The target is a helix-turn-helix domain-containing protein from Flavobacteriaceae, of which the sequence studied may be a single domain. Its site is a largely helical surface, edged by loops, that mixes hydrophobic and charged side chains. The binder is a 117-residue nanobody.

Target sequence: MSESFSLELKNKLEHLMSSEKLYLRHELRLDDIAELLDISRHHASQVINENFNLNFYDFVNAYRIEEAKAKLCSGFENSSESISDIAYQCGFNNRVSFYKAFKKITHTTPTEFMIRAA

Starting nanobody: QVQLVESGGGLVQSGDSLRLSCTASGRTSIINLMGWYRQAPGKRRELVADILFGGVTFYADSVKGRFTISRDNTKDTVYLQMNSLKPEDTAVYYCNAGDIRDSEQYWGKGTQVTVSS

Co-folded model of the target and the binder:
């Protein structure tokens, strides 16, 4: 695909992620991105890889982990809300996948990050 | 390597506004996450706001609606517009930048923001 078209799709994808917070959807699939951009699944993967140098999973998790960082810093200290609750609110289906993604991106655990904020 | 230089801190009154800037230099093409942390006396450093891929923003609840992060990718500069400042916003504000792909993070030296009542 041409550079100008790829850039157009990149901008549209970024807008969809920010305005609709697609990354919070637990069942978000690459096929969903492809449908929203009106392109093949292969081209959706290509747009993400070429413009962000990430696969789909890591791309989505970048947004999810940023949301989690914000929640861990904000009001977590005043509630019975668990780290698992925050992970679920951020689109993760289980604690293991959340911790793995959090550690990959932040180089710390959610617990350690939260203690710094407190 | 990447260097970050903050500016725009100062002493202001409660209710005032202040705008912080952070300019990155060096190998800036690898940076895809920039943001602001703050550290008040006797407290740990905490996230204030992040901007991912130059477009999508995330905020601590304590600053939502009052602070706005934005990025000028043509100048490798991130801004923090701070409105309706409160004494509890008093802290050293640090610019942070990184590449989420390979874990390198860069920090500025910080700029002091002091909000008097």
């Amino acid at each position: 695909m041409s550079e100008s078209f790829s850039l157009e799709l990149k901008n549209k994808l970024e807008h969809l992620m920010s305005s609709e917070k697609l990354y919070l959807r637990h069942e978000l699939r690459l096929d969903d991105i492809a449908e929203l951009l009106d392109i093949s699944r292969h081209h959706a993967s290509q747009v993400i890889n070429e413009n962000f140098n990430l696969n789909f999973y890591d791309f989505v998790n970048a947004y999810r982990i940023e949301e989690a960082k914000a929640k861990l810093c904000s009001g977590f200290e005043n509630s019975s809300e668990s780290i698992s609750d925050i992970a679920y609110q951020c689109g993760f289906n289980n604690r293991v996948s959340f911790y793995k993604a959090f550690k990959k991106i932040t180089h710390t655990t959610p617990t350690e990050f939260m203690i710094r904020a407190a | 390597q990447v260097q970050l230089v903050e500016s725009g801190g100062g002493l202001v009154q409660s209710g005032d506004s202040l705008r912080l800037s952070c300019t990155a230099s060096g190998r800036t093409s690898i940076i895809n996450l920039m943001g602001w942390y703050r550290q008040a006396p006797g407290k740990r450093r905490e996230l204030v706001a992040d901007i991912l891929f130059g477009g999508v923003t995330f905020y601590a609840d304590s600053v939502k609606g009052r602070f706005t992060i934005s990025r000028d990718n043509t100048k490798d500069t991130v801004y923090l517009q701070m409105n309706s400042l409160k004494p509890e916003d008093t802290a050293v504000y640090y610019c942070n930048a990184g590449d989420i792909r390979d874990s390198e993070q860069y920090w500025g030296k910080g700029t002091q923001v002091t909000v008097s009542s």

Numbering is sequential along each chain and follows no antibody scheme. All structures and outcomes here are computed, not measured. Every swap is in the binder, and each variant is compared with the parent sequence, the best design up to that point.

## Variant 1: positions 58 and 59

Phe58Pro + Tyr59Trp alters two CDR2 neighbors. Phe58 lies against target Tyr23, Tyr63, Glu66 and Glu67, while Tyr59 grazes target Ala70 and Ser74. Should these swaps be made, recognition is predicted to deteriorate sharply. No reliable complex emerges. Proline removes both an aromatic surface and a backbone NH, which may unsettle the strand, though tryptophan could contribute.

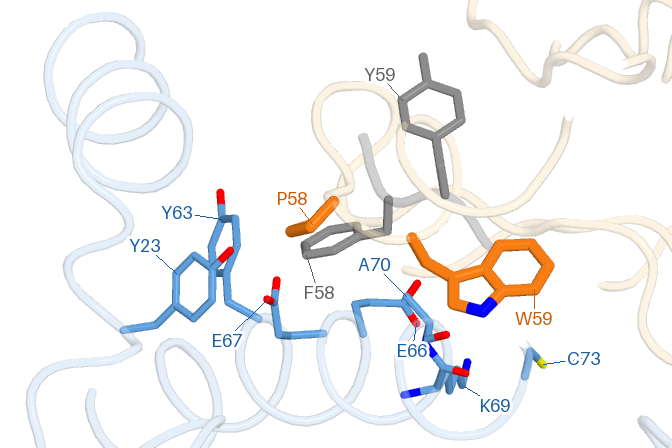
Phe58Pro + Tyr59Trp near target Tyr23, Tyr63, Glu66 and Ala70, with old side chains gray, new ones orange and target residues blue. Here and below, any dashes link polar atoms that lie close in one sampled model; some don't hold up in repeat predictions, and the text doesn't count them.

## Variant 2: positions 33 and 56

Leu33Asp + Val56Ala replaces a CDR1 leucine touching target Glu66 and a CDR2 valine touching target Ser18 and Tyr63. The pair is predicted to be roughly affinity-neutral, and the parent stays. The binder adopts a different pose, in which Asp33 forms a salt bridge with target Arg95 and a hydrogen bond with Ser84, and Ala56 brushes target Asp85. The tie therefore says little about tolerance at the original site.

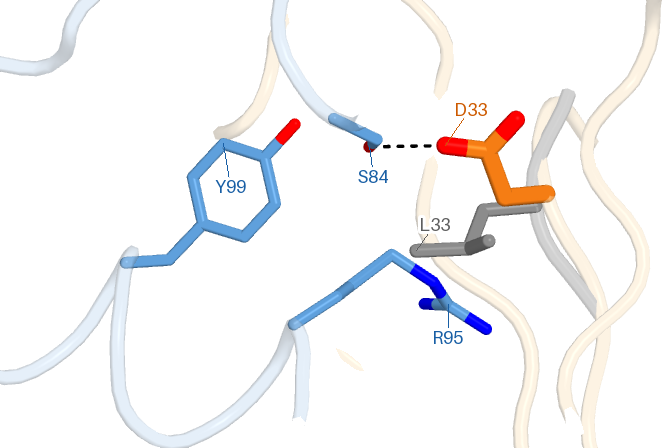
Leu33Asp near target Ser84, Arg95 and Tyr99, with the old binder superposed on the new pose.

## Variant 3: positions 50 and 58

In Asp50His + Phe58Leu, CDR2 gives up its ring at 58 and an aspartate that forms a salt bridge with target Lys69, close to the like-charged Glu66. The computed classification is strongly affinity-reducing. The binder cannot be placed with confidence, plausibly because histidine lacks the negative charge and leucine covers less surface.

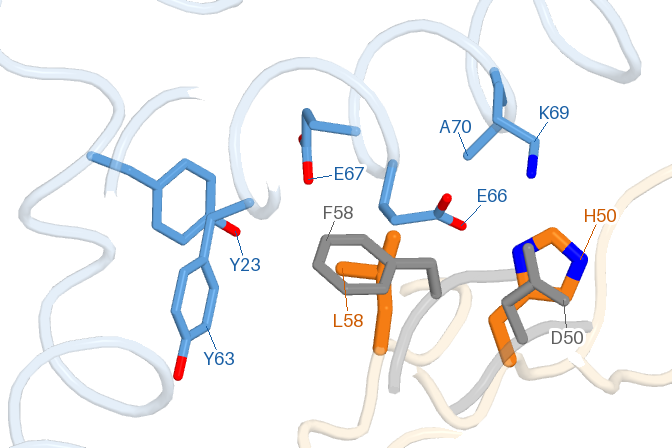
Asp50His + Phe58Leu near target Tyr23, Tyr63, Glu66 and Lys69.

## Variant 4: positions 58 and 101

Phe58Lys + Arg101Gln changes the same ring and a CDR3 arginine resting on target Asn53 and Leu54. With these swaps, the binder is expected to bind far less avidly. Its position becomes uncertain. Although acidic target residues lie near 58, a flexible lysine may be a poor substitute for a flat ring; the glutamine's share is unknown.

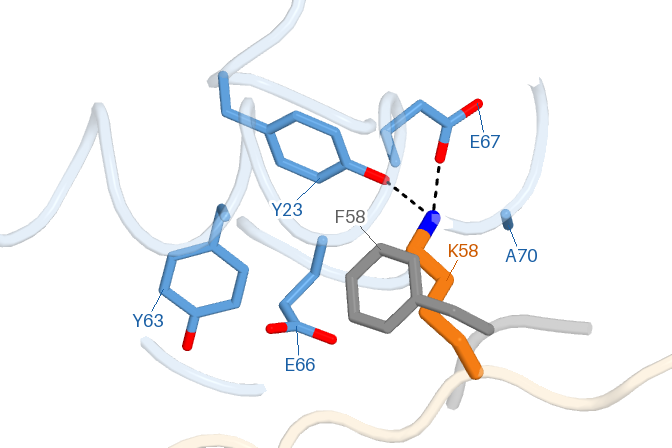
Phe58Lys near target Tyr23, Tyr63, Glu66 and Glu67.

## Variant 5: positions 52 and 103

Leu52Glu + Ser103Tyr replaces a CDR2 leucine seated on target Ala62 and Tyr63, and a CDR3 serine just reaching target His107. Modelled recognition deteriorates greatly, and no dependable arrangement is found. A carboxylate on a hydrophobic patch near target Glu66 is the likelier liability, since it would shed water without gaining a partner.

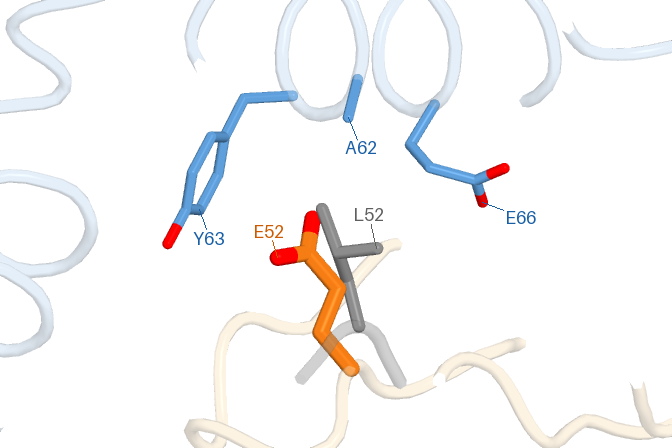
Leu52Glu, superposed on the parent pose, near target Ala62, Tyr63 and Glu66.

## Variant 6: positions 58 and 100

Phe58Leu + Ile100Asp again trades the CDR2 ring for leucine, now alongside a CDR3 isoleucine that lightly meets target Leu54, Ala62 and Ile105. The prediction marks the pair as strongly affinity-reducing. The docking is unresolved, and either the smaller side chain at 58 or a charge among nonpolar neighbors could be responsible.

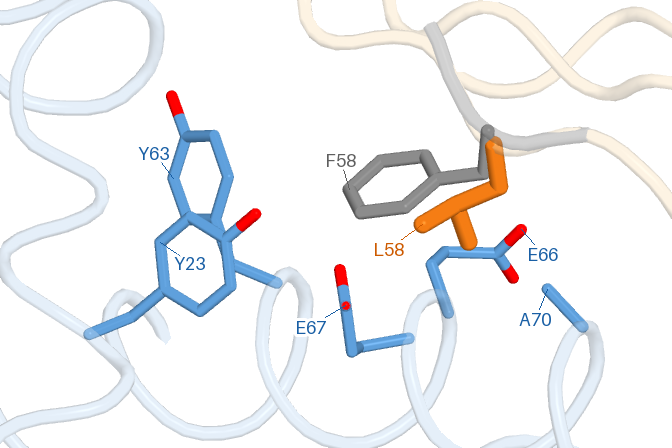
Phe58Leu, superposed on the parent pose, near target Tyr23, Tyr63 and Glu66.

## Variant 7: positions 33 and 53

Leu33Ile + Phe53Tyr changes the leucine beside target Glu66 and a CDR2 ring nestled among target Phe52, Leu54, Phe59, Ala62 and Tyr63. The variant is classed as much weaker in predicted affinity. No trustworthy complex forms. Both swaps look conservative, but this hydrophobic pocket may have neither room nor a partner for a hydroxyl.

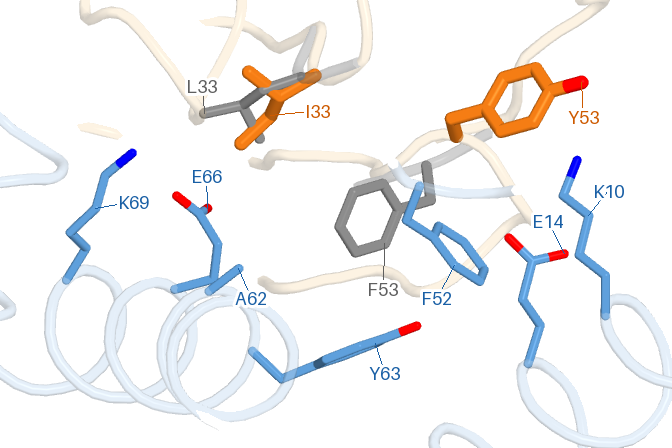
Leu33Ile + Phe53Tyr, superposed on the parent pose, near target Phe52, Tyr63 and Glu66.

## Variant 8: positions 50 and 53

Asp50Tyr + Phe53Val replaces both the partner of target Lys69 and the ring in the hydrophobic pocket. The binder may well bind much less avidly, according to the prediction. It finds no settled position, probably because tyrosine cannot form the salt bridge and valine leaves the pocket underfilled.

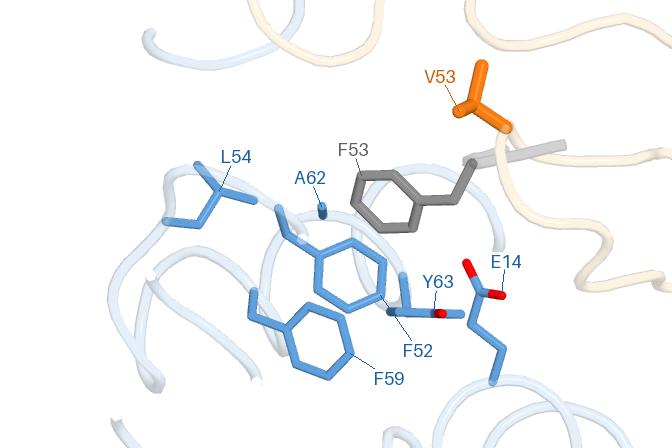
Phe53Val near target Phe52, Leu54, Phe59 and Tyr63.

## Variant 9: positions 50 and 101

Asp50Ala + Arg101Phe removes two charges, one paired with target Lys69 and one beside target Asn53 and Leu54. Recognition is expected to fall steeply, and the modelled placement is unreliable. Even a small residue at 50 accompanies a loss, suggesting that bulk alone is not the problem, although Phe101 confounds the comparison.

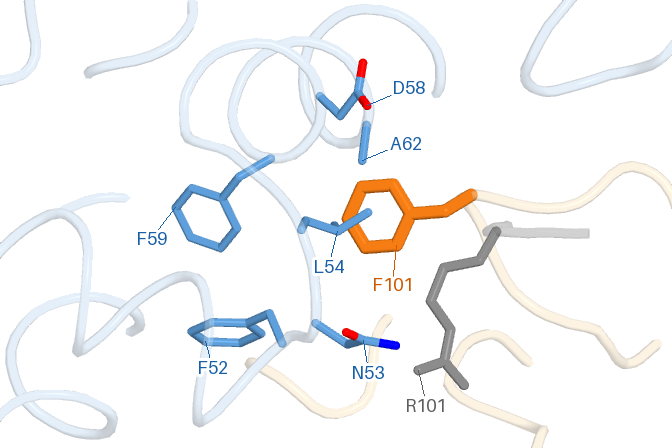
Arg101Phe, superposed on the parent pose, near target Phe52, Asn53 and Leu54.

## Variant 10: positions 33 and 53

Leu33Ile + Phe53Ser revisits the contact with target Glu66 and the pocket around target Phe59. The swaps are computed to be strongly affinity-reducing. No clear binding mode results; small, polar serine would presumably leave the pocket's hydrophobic walls uncovered.

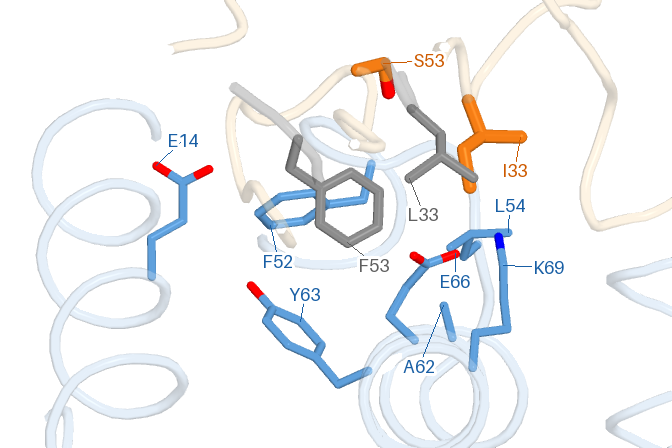
Leu33Ile + Phe53Ser near target Phe52, Leu54, Tyr63 and Glu66.

## Variant 11: positions 33 and 103

Leu33Ile + Ser103Lys changes the leucine against target Glu66 and the serine at the edge of target His107. The predicted classification is affinity-enhancing, and both swaps enter the parent sequence.

Ile33 only skims target Glu66 and Lys69, while Lys103 lies along target Lys104. Two hydrogen bonds appear, from binder Asn32 to the backbone of target Phe52, and from the binder's Phe58 backbone to target Glu66. The gain may reflect a reseated interface, though neither swap can be credited alone. Since Ile33 is tolerated here, position 53 probably explains variants 7 and 10.

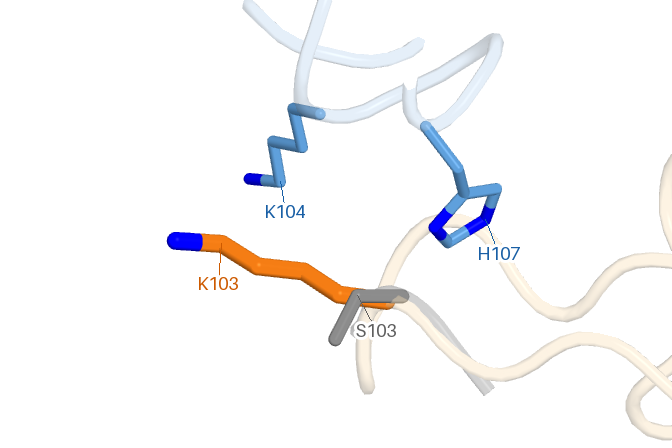
Ser103Lys near target Lys104 and His107, with the old binder superposed on the new pose.

## Variant 12: positions 50 and 103

Asp50Trp + Lys103Trp puts large rings in place of the residues meeting target Lys69 and Lys104, respectively. The binder is predicted to bind far less avidly than the new parent. Its orientation is left undetermined, consistent with the loss of the salt bridge and perhaps with crowding.

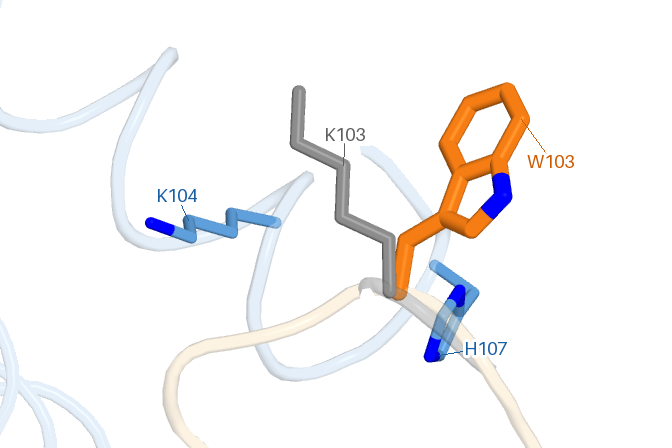
Lys103Trp, superposed on the parent pose, near target Lys104 and His107.

## Variant 13: positions 29 and 100

Ser29Gly + Ile100Arg changes a CDR1 serine grazing target Asn53 and the isoleucine now resting against target Leu54 and Ile105. Computed recognition deteriorates markedly, without a credible complex. Charges of both signs at 100 have now accompanied losses, suggesting a hydrophobic preference, although glycine may also loosen CDR1.

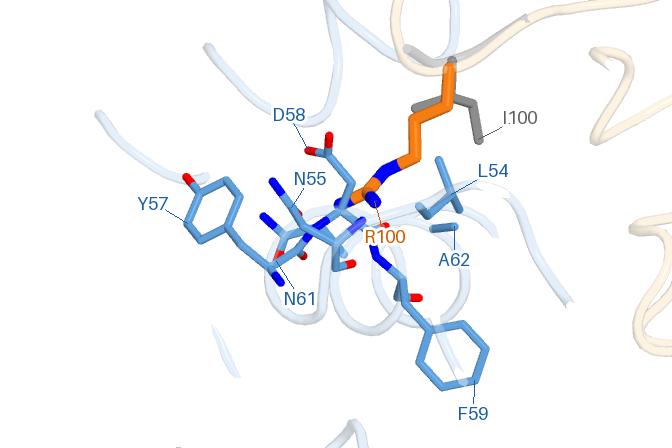
Ile100Arg, superposed on the parent pose, near target Leu54, Asp58 and Ala62.

## Variant 14: positions 98 and 101

Gly98Arg + Arg101Lys alters CDR3 twice. Gly98 has no steady target contact, while Arg101 touches target Asn53 and Leu54 and hydrogen-bonds to the Asn53 backbone. The pair is predicted to be strongly affinity-enhancing, and both swaps are carried forward.

Arg98 now lies against target Thr106 and hydrogen-bonds to its backbone. Lys101 only brushes target Asn53, Leu54 and Lys104, and the bond from binder Phe58 to target Glu66 disappears. The new anchor plausibly outweighs these losses, as arginine's long side chain is well suited to reaching a backbone carbonyl, but neither swap is tested alone.

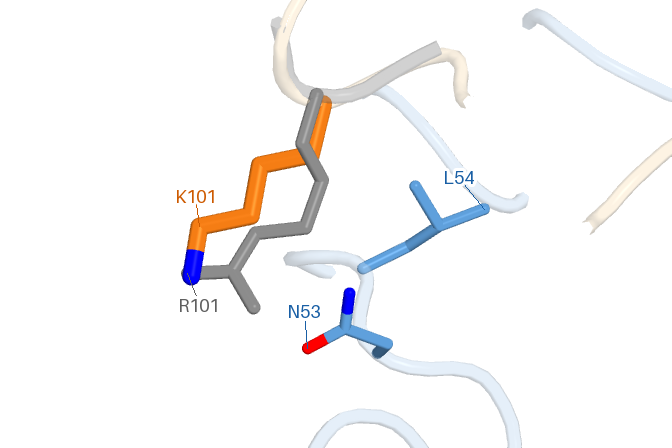
Arg101Lys near target Asn53 and Leu54.

## Variant 15: positions 53 and 54

Phe53Arg + Gly54His changes the ring enclosed by target Phe52, Leu54, Phe59 and Tyr63, and a glycine just touching target Glu14. The variant falls in a much lower class of predicted affinity. The pose changes: Arg53 forms a salt bridge with target Glu35, and His54 skims target Arg29, Asp32 and Glu35. The pocket probably rejects a charge, and the alternative contacts do not compensate.

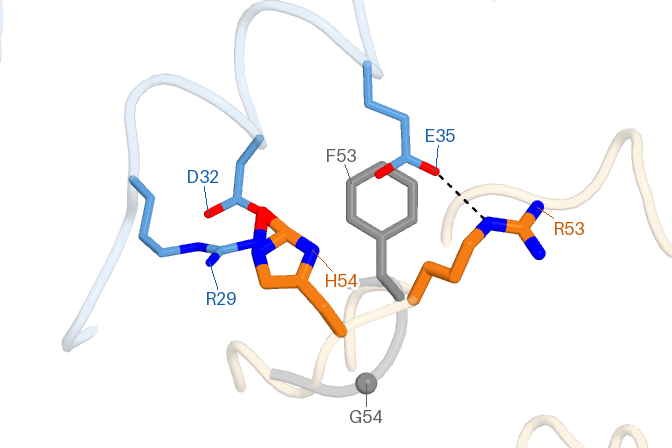
Phe53Arg + Gly54His near target Arg29, Asp32 and Glu35, with the old binder superposed on the new pose.

## Variant 16: positions 53 and 58

Phe53Ile + Phe58Tyr changes the pocket ring and Phe58, which in this parent lies against target Lys69, Ala70, Cys73 and Phe113. With both swaps, the binder is expected to bind less avidly. Tyr58 keeps all these neighbors, but Ile53 reaches only target Phe52, and binder Leu52 loses target Glu66. Incomplete filling of the pocket is the likelier cause.

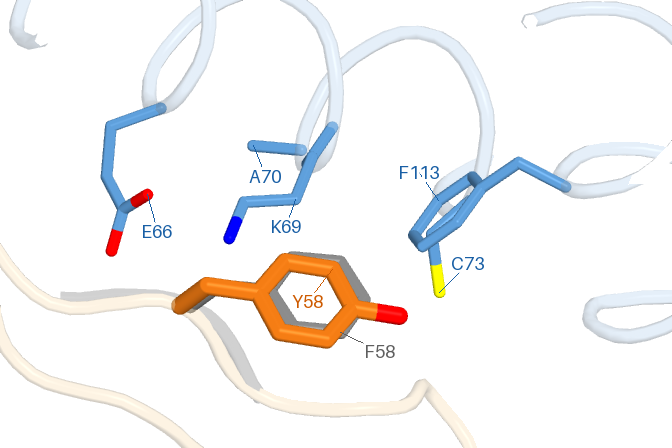
Phe58Tyr near target Lys69, Ala70, Cys73 and Phe113.

## Variant 17: positions 32 and 53

Asn32His + Phe53Tyr changes the pocket ring and a CDR1 asparagine that touches target Leu54 and hydrogen-bonds to the target's Phe52 backbone. Recognition is predicted to suffer severely. The complex is too uncertain to interpret; the hydroxyl is again suspect, and histidine may not reproduce the hydrogen bond.

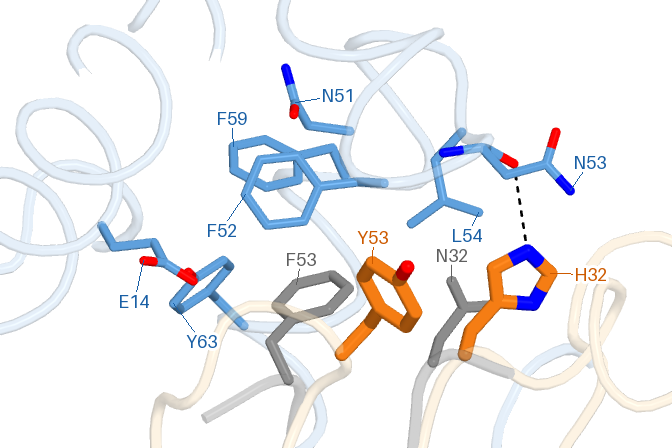
Asn32His + Phe53Tyr near target Phe52, Leu54, Phe59 and Tyr63.

## Variant 18: positions 50 and 104

Asp50Glu + Glu104Asp lengthens the acid paired with target Lys69 and shortens a CDR3 acid grazing target His107. The modelled effect is strongly affinity-reducing. Yet Glu50 keeps the salt bridge and stays near target Glu66, while Asp104 still grazes target His107. The contacts do not explain the loss.

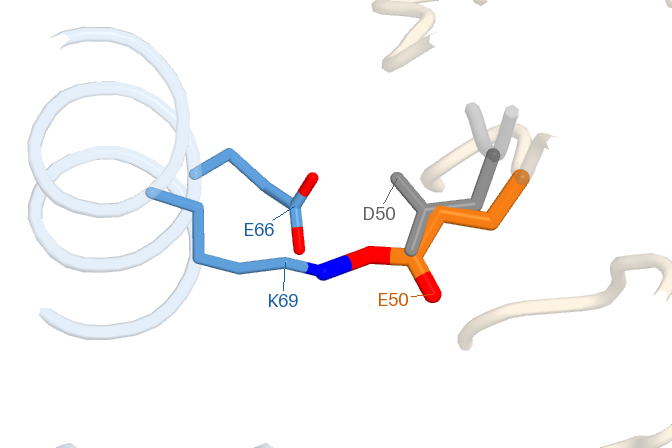
Asp50Glu near target Glu66 and Lys69.

## What the target asks of a binder

The best design is variant 14, carrying Leu33Ile + Gly98Arg + Arg101Lys + Ser103Lys. Its interface is confidently modelled, and its predicted binding is far better than that of the start.

Final sequence: QVQLVESGGGLVQSGDSLRLSCTASGRTSIINIMGWYRQAPGKRRELVADILFGGVTFYADSVKGRFTISRDNTKDTVYLQMNSLKPEDTAVYYCNARDIKDKEQYWGKGTQVTVSS

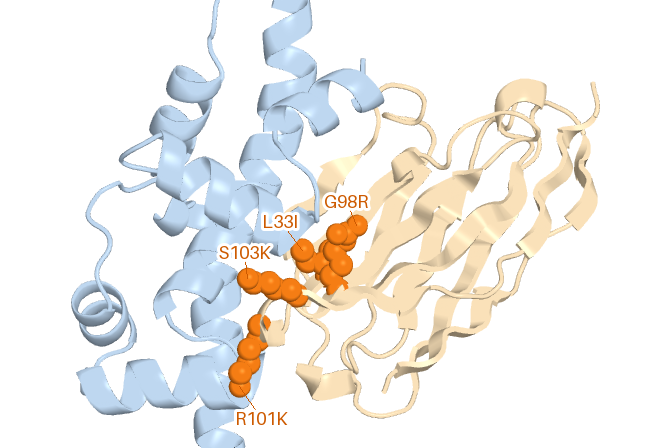
The whole final complex, with the target pale blue, the binder pale orange and side chains differing from the start as orange spheres.

Because all swaps come in pairs, preferences at single positions remain inferences. The predictions favor a hydrophobic CDR2 core: Phe53 in the pocket of target Phe52, Leu54, Phe59 and Tyr63; Leu52 and Val56 against target Tyr63 and Glu66; and an aromatic ring at 58 over target Lys69, Ala70, Cys73 and Phe113. They also favor Asp50 opposite target Lys69, since every variant replacing it fares far worse, even with glutamate.

Around that core, they favor binder Asn32 and Arg98 as hydrogen-bond partners for the target backbone at Phe52 and Thr106, and hydrophobic Ile100 against target Leu54 and Ile105. Ile33, Lys101 and Lys103 are compatible with this arrangement. The predictions argue against charges at binder positions 52, 53 and 100, smaller or hydroxyl-bearing residues at 53, and loss of the ring at 58.